Engineer: The target is a DUF3006 domain-containing protein from Mesorhizobium: MEHRHAIRRINDGLWEVYDIDDGRVVFADGVALTNLRDDEALDALELLKGGFLVPSSAPKPADSSLEDTLRSTIRKMKN

The starting antibody Fv, with its heavy (HC) and light (LC) chains each numbered sequentially, is: VH: EVQLQQSGAELVKPGASVKLSCTASGFTITSGLMHWVKQRPEQGLEWIGRILVFEDDTKYDPKFQGKATITADTSSNSAYLQLSSLTSEDTAVYYCSRRQFLSALSYWGQGTLVTVSA VL: DIQMTQSPSSLSASLGGKVTITCKASQDISDDLAWYQHKPGKGPRLLIHYADTLQPGIPSRFSGSGSGRDYSFSISNLEPEDIATYYCLQSESLHTFGGGTKLEIK

Predicted complex (target, then binder):
């Protein structure tokens, strides 16, 4: 259960959270958990384990502004 | 209780190498980031680099590229800092540190003094 | 590479007083800035993370503020135990400490 998700490197300095079983990027609140720093990806992983982020369906392809919102959301969850 | 226990002080000659250890208790290093920091009296604190242990992924400050090598051993729950081609500039206290969830570098070892002397 | 300029490099203040230390980043670091207290013989102590968030157990006389490139750290009601060197640390891109501020109580 806690091991259902993991992080992986996507390029120099950027990471994403993925589902171990199907290899797909995890979405939370309609936003892909991708293009994250190492620490942000680790925090997102822990938030998923704790139920503070809940996996969701993939967003509409045209809603790219949600990636910026996700980084802000993760940062706001700091205490 | 989270603790980081570092290896003892080192007295070494110029040109040699040294390997410092940092053993964690109260958490498993495998799932996260372990950092190393250098402290010289006149230079203050300098971040050396970090390892994401599960991925064996390292990042270094450019000033330490080629000088420092960070490794980890999951079976002993330990991170290591190797310093090569030692000079007097490497005389310092070296700290290991662990980043805490939704925070910053908050757990620190006690430090290891390395003295490089002819 | 992000450079951090910390000011002043040293400070002398009276018990019960207030001091302010600043850090300026070479580029926007999006509030990813921490403040540390460092005393000889001990590891650094995290006081504040994300510019203004006080760590559990740290007295409220410590505070932080700022955004973008410009950040400030203050200690009010100075006590003898506050004698230390203080550092900022940016973590937006890798990690860079400021040059430090040595605080003495006169």
């Amino acid at each position: 259960m806690e091991h259902r998700h993991a992080i992986r490197r996507i390029n120099d300095g950027l990471w994403e959270v993925y589902d171990i079983d199907d290899g797909r990027v995890v979405f939370a609140d309609g936003v892909a958990l991708t293009n994250l720093r190492d620490d942000e990806a680790l925090d997102a992983l822990e938030l998923l384990k704790g139920g503070f982020l809940v996996p969701s369906s993939a967003p509409k392809p045209a809603d790219s502004s949600l990636e910026d919102t996700l980084r802000s959301t993760i940062r706001k969850m700091k205490n | 209780e989270v603790q980081l226990q570092q290896s003892g002080a080192e007295l070494v000659k110029p040109g040699a190498s040294v390997k410092l250890s940092c053993t964690a208790s109260g958490f498993t290093i495998t799932s996260g980031l372990m950092h190393w920091v250098k402290q010289r009296p006149e230079q203050g604190l300098e971040w050396i680099g970090r390892i994401l242990v599960f991925e064996d992924d390292t990042k270094y400050d450019p000033k330490f590229q080629g000088k420092a090598t960070i490794t980890a051993d999951t079976s002993s729950n330990s991170a290591y800092l190797q310093l090569s081609s030692l000079t007097s500039e490497d005389t310092a206290v070296y700290y290991c540190s662990r980043r805490q969830f939704l925070s910053a570098l908050s757990y620190w070892g006690q430090g290891t003094l390395v003295t490089v002397s002819a | 590479d992000i450079q951090m300029t910390q000011s002043p490099s040293s400070l002398s203040a009276s018990l019960g007083g207030k001091v302010t230390i600043t850090c300026k980043a070479s580029q926007d670091i999006s509030d990813d800035l921490a403040w540390y207290q460092h005393k000889p013989g001990k590891g650094p102590r995290l006081l504040i993370h994300y510019a203004d968030t006080l760590q559990p157990g740290i007295p409220s006389r410590f505070s932080g503020s700022g955004s973008g490139r410009d950040y400030s750290f203050s200690i009010s009601n100075l006590e003898p135990e506050d004698i230390a060197t203080y550092y900022c640390l940016q973590s937006e891109s890798l990690h860079t400490f400021g040059g430090g501020t040595k605080l003495e109580i006169k």

Analyst: Every structure and binding effect here comes from a prediction model, not a laboratory measurement.

Engineer: HC F101, in CDR-H3, rests against target D43, E46 and L47. How would you characterise the impact of HC F101->I on the bound state?

Analyst: It is predicted to be essentially unaltered, so the starting design remains our reference. Isoleucine lies against target L42 and E46, while neighbouring HC L102 picks up target L47, which may compensate for the missing ring.

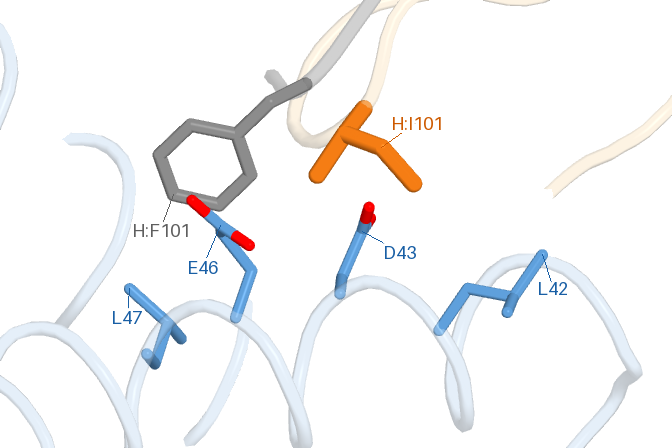
HC F101->I, with the old side chain gray, the new one orange, and target L42, D43, E46 and L47 blue. Dashes in these pictures mark polar contacts in a single prediction; the text counts only contacts that most of the models share.

Engineer: LC E92, in CDR-L3, forms salt bridges with target R37, R71 and R75, plus a backbone hydrogen bond to R37. How does LC E92->R stack up against the reference?

Analyst: Ahead of it on predicted binding, so it becomes the reference. Those bonds disappear, and the arginine sits near the like charge of target R37. HC F101 gains contact with target M77, but the contacts do not readily explain the improvement.

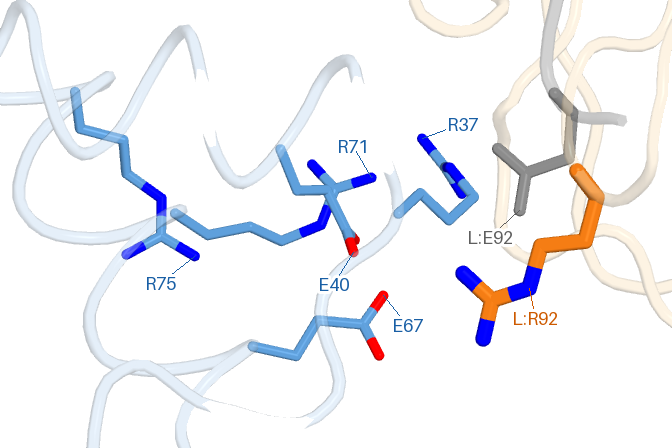
LC E92->R beside target R37, E40, E67, R71 and R75.

Engineer: HC L33, in CDR-H1, contacts target D38, D39 and L42, while HC F54, in CDR-H2, grazes target I7. Which direction does affinity move with HC L33->P + HC F54->L?

Analyst: Predicted affinity stays about where it is, and neither substitution is kept. Proline retains only target L42, and the new leucine has no stable contact. Gains elsewhere, including a salt bridge from HC R99 to target D39, may offset the losses.

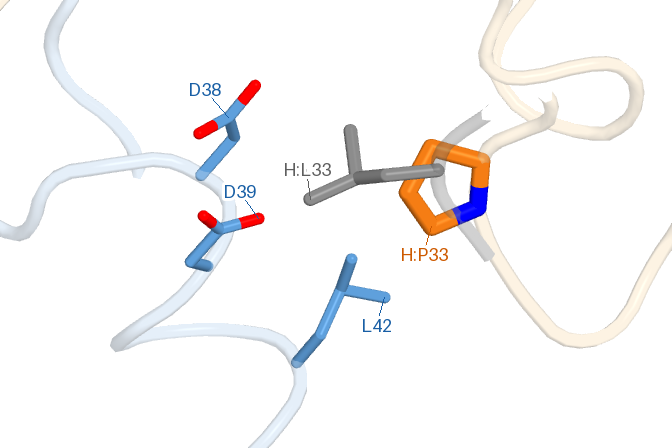
HC L33->P beside target D38, D39 and L42.

Engineer: HC L102, in CDR-H3, nestles against target D43, I74 and M77, with a backbone hydrogen bond to D43. With HC L33 still on target D38, D39 and L42, what does HC L33->V + HC L102->S do to the bound state?

Analyst: The modelled bound state is greatly destabilised, and the reference stands. No reliable binding arrangement emerges. A small polar serine plausibly leaves the hydrophobic target I74 and M77 uncovered, though its effect cannot be separated from the valine's.

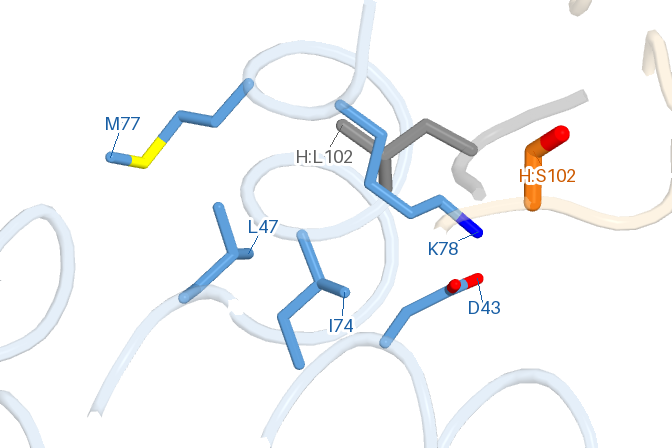
HC L102->S with target D43, L47, I74, M77 and K78.

Engineer: HC L52, in CDR-H2, leans on target W15 and L42, and LC Y50, in CDR-L2, on target I74. How does HC L52->F + LC Y50->L compare with the reference?

Analyst: Far behind it on predicted binding, so both are dropped. Phenylalanine keeps both partners and adds target I7, while the leucine only brushes target R71 and R75. HC L33 also loses target D39. Crowding by the new ring or loss of the tyrosine's packing could be responsible.

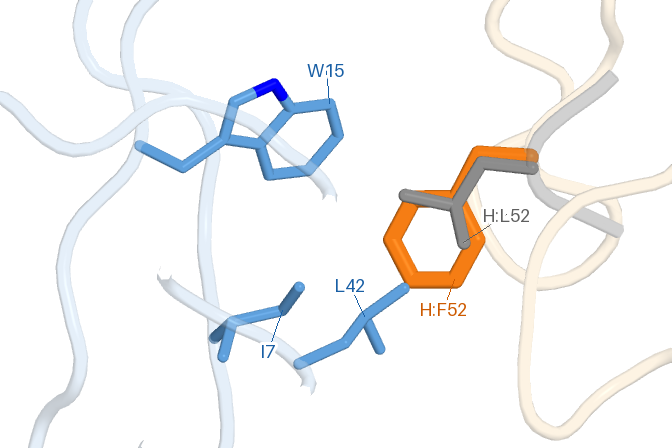
HC L52->F beside target I7, W15 and L42.

Engineer: HC D57, in CDR-H2, pairs its charge with target R9 and touches target W15. Which way does affinity go with HC D57->F?

Analyst: Downward in the prediction, so aspartate stays. The ring lies against both target residues but cannot form the salt bridge. That suggests charge pairing is worth more here than added hydrophobic surface.

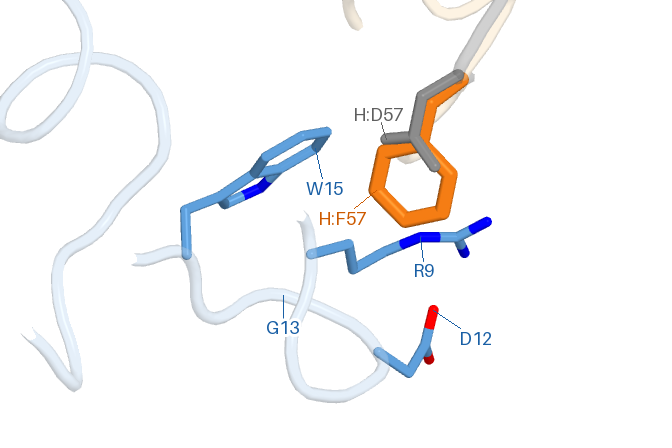
HC D57->F beside target R9, D12, G13 and W15.

Engineer: LC R92 sits close to another positive charge, target R37. How does LC R92->M affect the bound state?

Analyst: It is predicted to be strongly destabilised, so arginine is retained. Methionine restores the backbone hydrogen bond to target R37, but HC F101 loses target M77 and LC H49 loses its hydrogen bond to target K78. Since arginine outperforms both glutamate and methionine, its positive charge may suit acidic neighbours such as target E67.

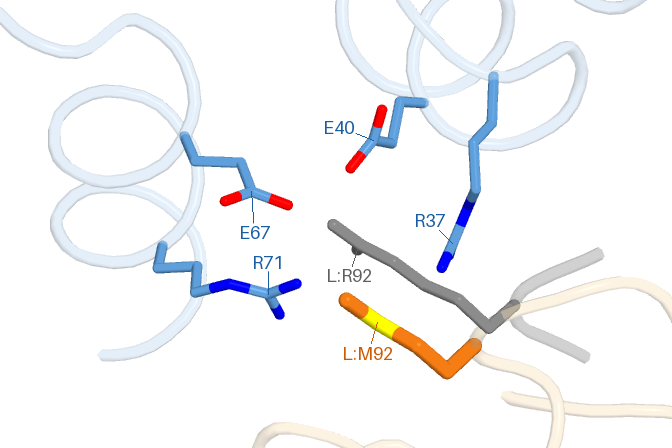
LC R92->M beside target R37, E40, E67 and R71.

Engineer: LC S30, in CDR-L1, makes only glancing contact with target E67 and R71. Where does the LC S30->K variant stand against the reference?

Analyst: Roughly level on computed binding, and it is not adopted. The lysine makes a backbone hydrogen bond to target R71. Such a bond needs no particular side chain, which may be why the added charge brings little.

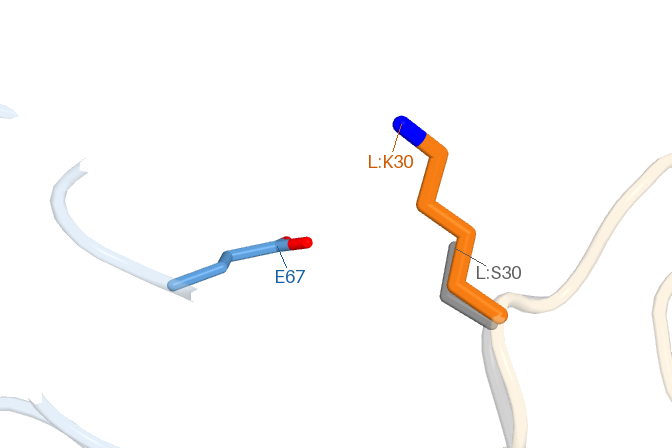
LC S30->K beside target E67.

Engineer: Back to HC L102, which touches target D43, I74 and M77. Which direction does affinity take with HC L102->F?

Analyst: Upward, as modelled, and this variant becomes the reference. Phenylalanine keeps those contacts, adds target E46 and L47, and makes backbone hydrogen bonds to both target D43 and K78. Next door, HC F101 gives up target D43, L47 and M77 and gains L42. The larger ring probably fills the space between the target's helices more completely.

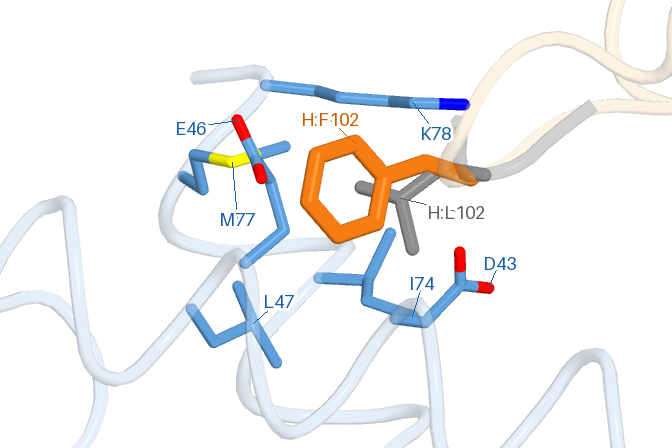
HC L102->F among target D43, E46, L47, I74, M77 and K78.

Engineer: LC D32, in CDR-L1, forms salt bridges with target R37 and R71, although it lies near the like charge of target E67. What is the impact of LC D32->W on the bound state?

Analyst: The prediction has it severely destabilised, so aspartate remains. Tryptophan rests against target E40, and both salt bridges are gone. A small acid seems much better suited to these two arginines than a bulky neutral ring.

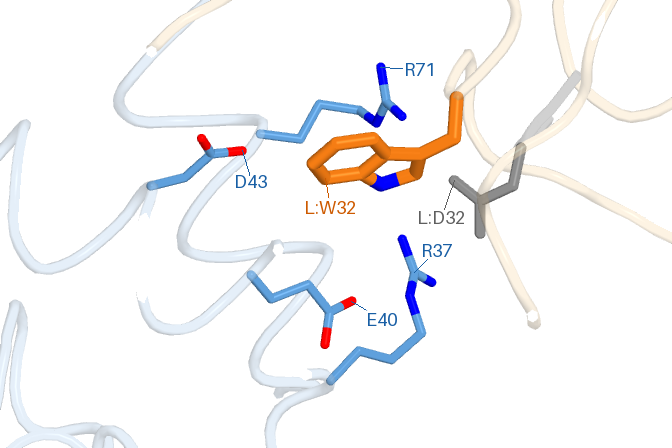
LC D32->W beside target R37, E40, D43 and R71.

Engineer: HC S31, in CDR-H1, just reaches target L42, and HC E55, in CDR-H2, lies against target W15. How does HC S31->D + HC E55->H measure up to the reference?

Analyst: Ahead of it on predicted binding, and both substitutions enter the reference. The aspartate still only skims target L42. Histidine contacts target I7 and W15 and hydrogen-bonds to the I7 backbone, while HC F54 loses I7. HC R99 also gains a hydrogen bond to the backbone of target D39. The histidine's fit against the target's strands is a plausible explanation, but neither substitution appears alone.

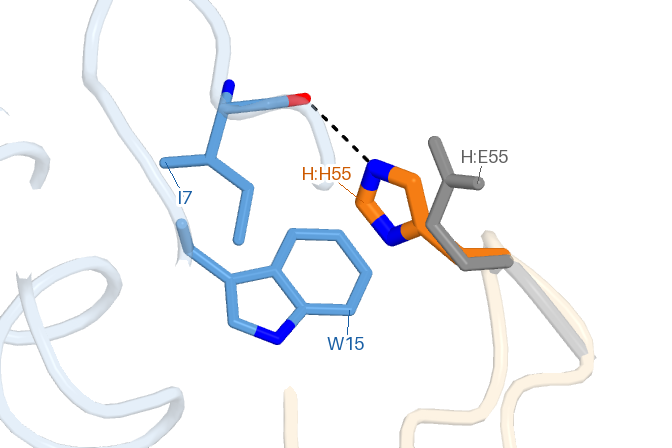
HC E55->H beside target I7 and W15.

Engineer: HC R99, in CDR-H3, lies along target D39, bonds to its backbone and forms a salt bridge with target D43. Where does affinity move with HC R99->S?

Analyst: Steeply downward in the prediction, so the reference holds. The variant has no dependable bound structure from which to read contacts. Serine is short and uncharged, so it presumably cannot reach or complement this acidic stretch of helix.

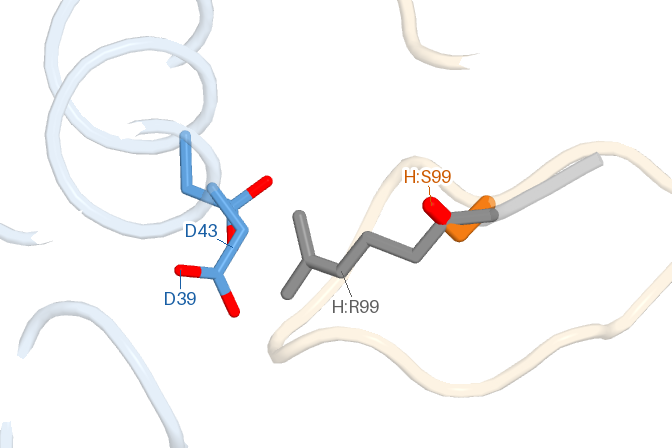
HC R99->S with target D39 and D43.

Engineer: LC D52, in CDR-L2, has no consistent contact with the target. How would you describe the bound state after LC D52->G?

Analyst: Practically unaltered in the model, and the substitution is not carried forward. Glycine finds no lasting partner either, so removing this side chain probably takes little from the interface.

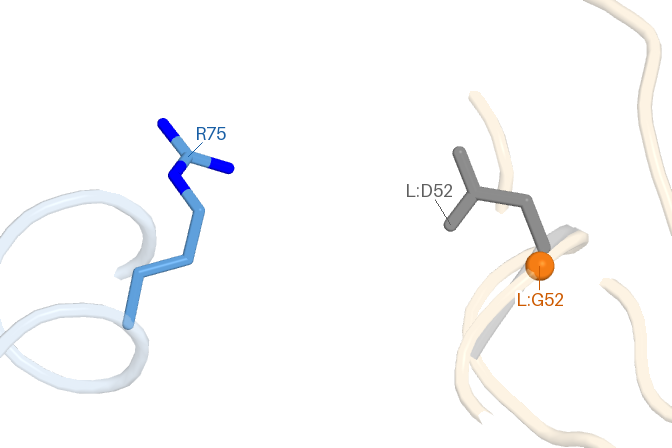
LC D52->G with target R75.

Engineer: HC F101 now rests on target L42 and E46. How does HC F101->N stack up against the reference?

Analyst: About level on predicted binding, so phenylalanine stays. Asparagine only grazes target L42, D43 and E46. With isoleucine also tolerated earlier, this ring appears dispensable despite sitting in the interface.

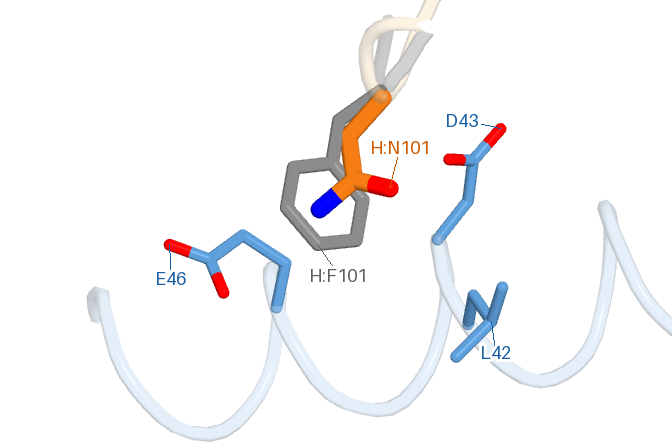
HC F101->N beside target L42, D43 and E46.

Engineer: LC D52->E lengthens the acid that has no regular target partner. Which direction does affinity move?

Analyst: Nowhere much, according to the prediction, and the reference is unchanged. Glutamate also makes no persistent contact. Together with the glycine result, this suggests the position lies outside the working interface.

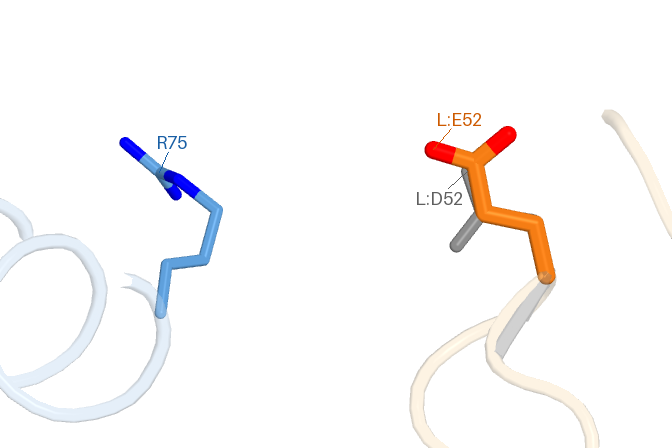
LC D52->E with target R75.

Engineer: HC H55 contacts target I7 and W15 and bonds to the I7 backbone, while LC S91, in CDR-L3, brushes target R37. What does HC H55->Y + LC S91->G do to the bound state?

Analyst: It is predicted to be destabilised, and neither is kept. Both new residues preserve the old contacts. However, LC D32 loses its salt bridge with target R71, and HC R99 loses its bond to the backbone of target D39. A larger ring or a more flexible loop might shift the fit, but the pair does not reveal which.

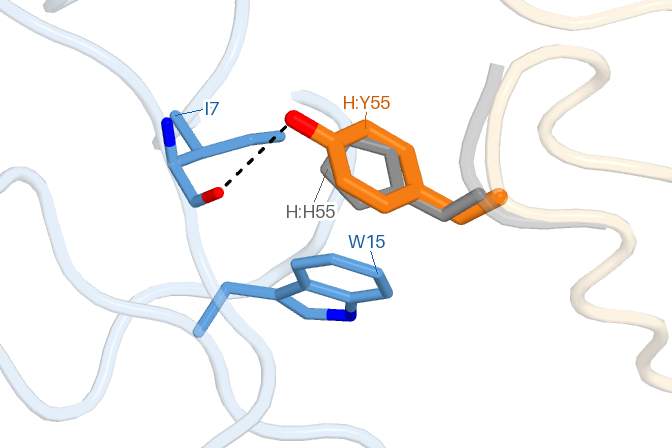
HC H55->Y beside target I7 and W15.

Engineer: Which design comes out best overall?

Analyst: The one carrying HC S31->D + HC E55->H + HC L102->F + LC E92->R. It is predicted to bind far better than the start, and its interface is modelled with confidence: VH: EVQLQQSGAELVKPGASVKLSCTASGFTITDGLMHWVKQRPEQGLEWIGRILVFHDDTKYDPKFQGKATITADTSSNSAYLQLSSLTSEDTAVYYCSRRQFFSALSYWGQGTLVTVSA VL: DIQMTQSPSSLSASLGGKVTITCKASQDISDDLAWYQHKPGKGPRLLIHYADTLQPGIPSRFSGSGSGRDYSFSISNLEPEDIATYYCLQSRSLHTFGGGTKLEIK

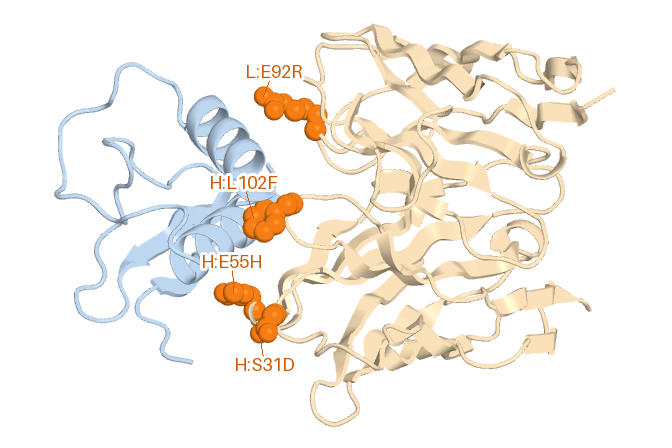
The whole final complex, with the target pale blue, the binder pale orange and the side chains that differ from the start as orange spheres.

Engineer: What does this target want from a binder?

Analyst: The predictions favor charges matched to each patch: arginine at HC 99 for target D39 and D43, aspartate at LC 32 for target R37 and R71, and aspartate at HC 57 for target R9. They also favor arginine at LC 92, which in the final complex forms a salt bridge with target E67 despite the arginines nearby.

For packing, they favor phenylalanine at HC 102, against target L47, I74 and M77. Histidine at HC 55, against target I7 and W15, is supported only together with aspartate at HC 31. HC 101, LC 30 and LC 52 tolerate the substitutions seen, without benefit.

The predictions argue against neutral replacements at the four charged positions, even when a large ring offers new packing. They also disfavor three combinations whose members remain unseparated: valine at HC 33 with serine at HC 102, phenylalanine at HC 52 with leucine at LC 50, and tyrosine at HC 55 with glycine at LC 91.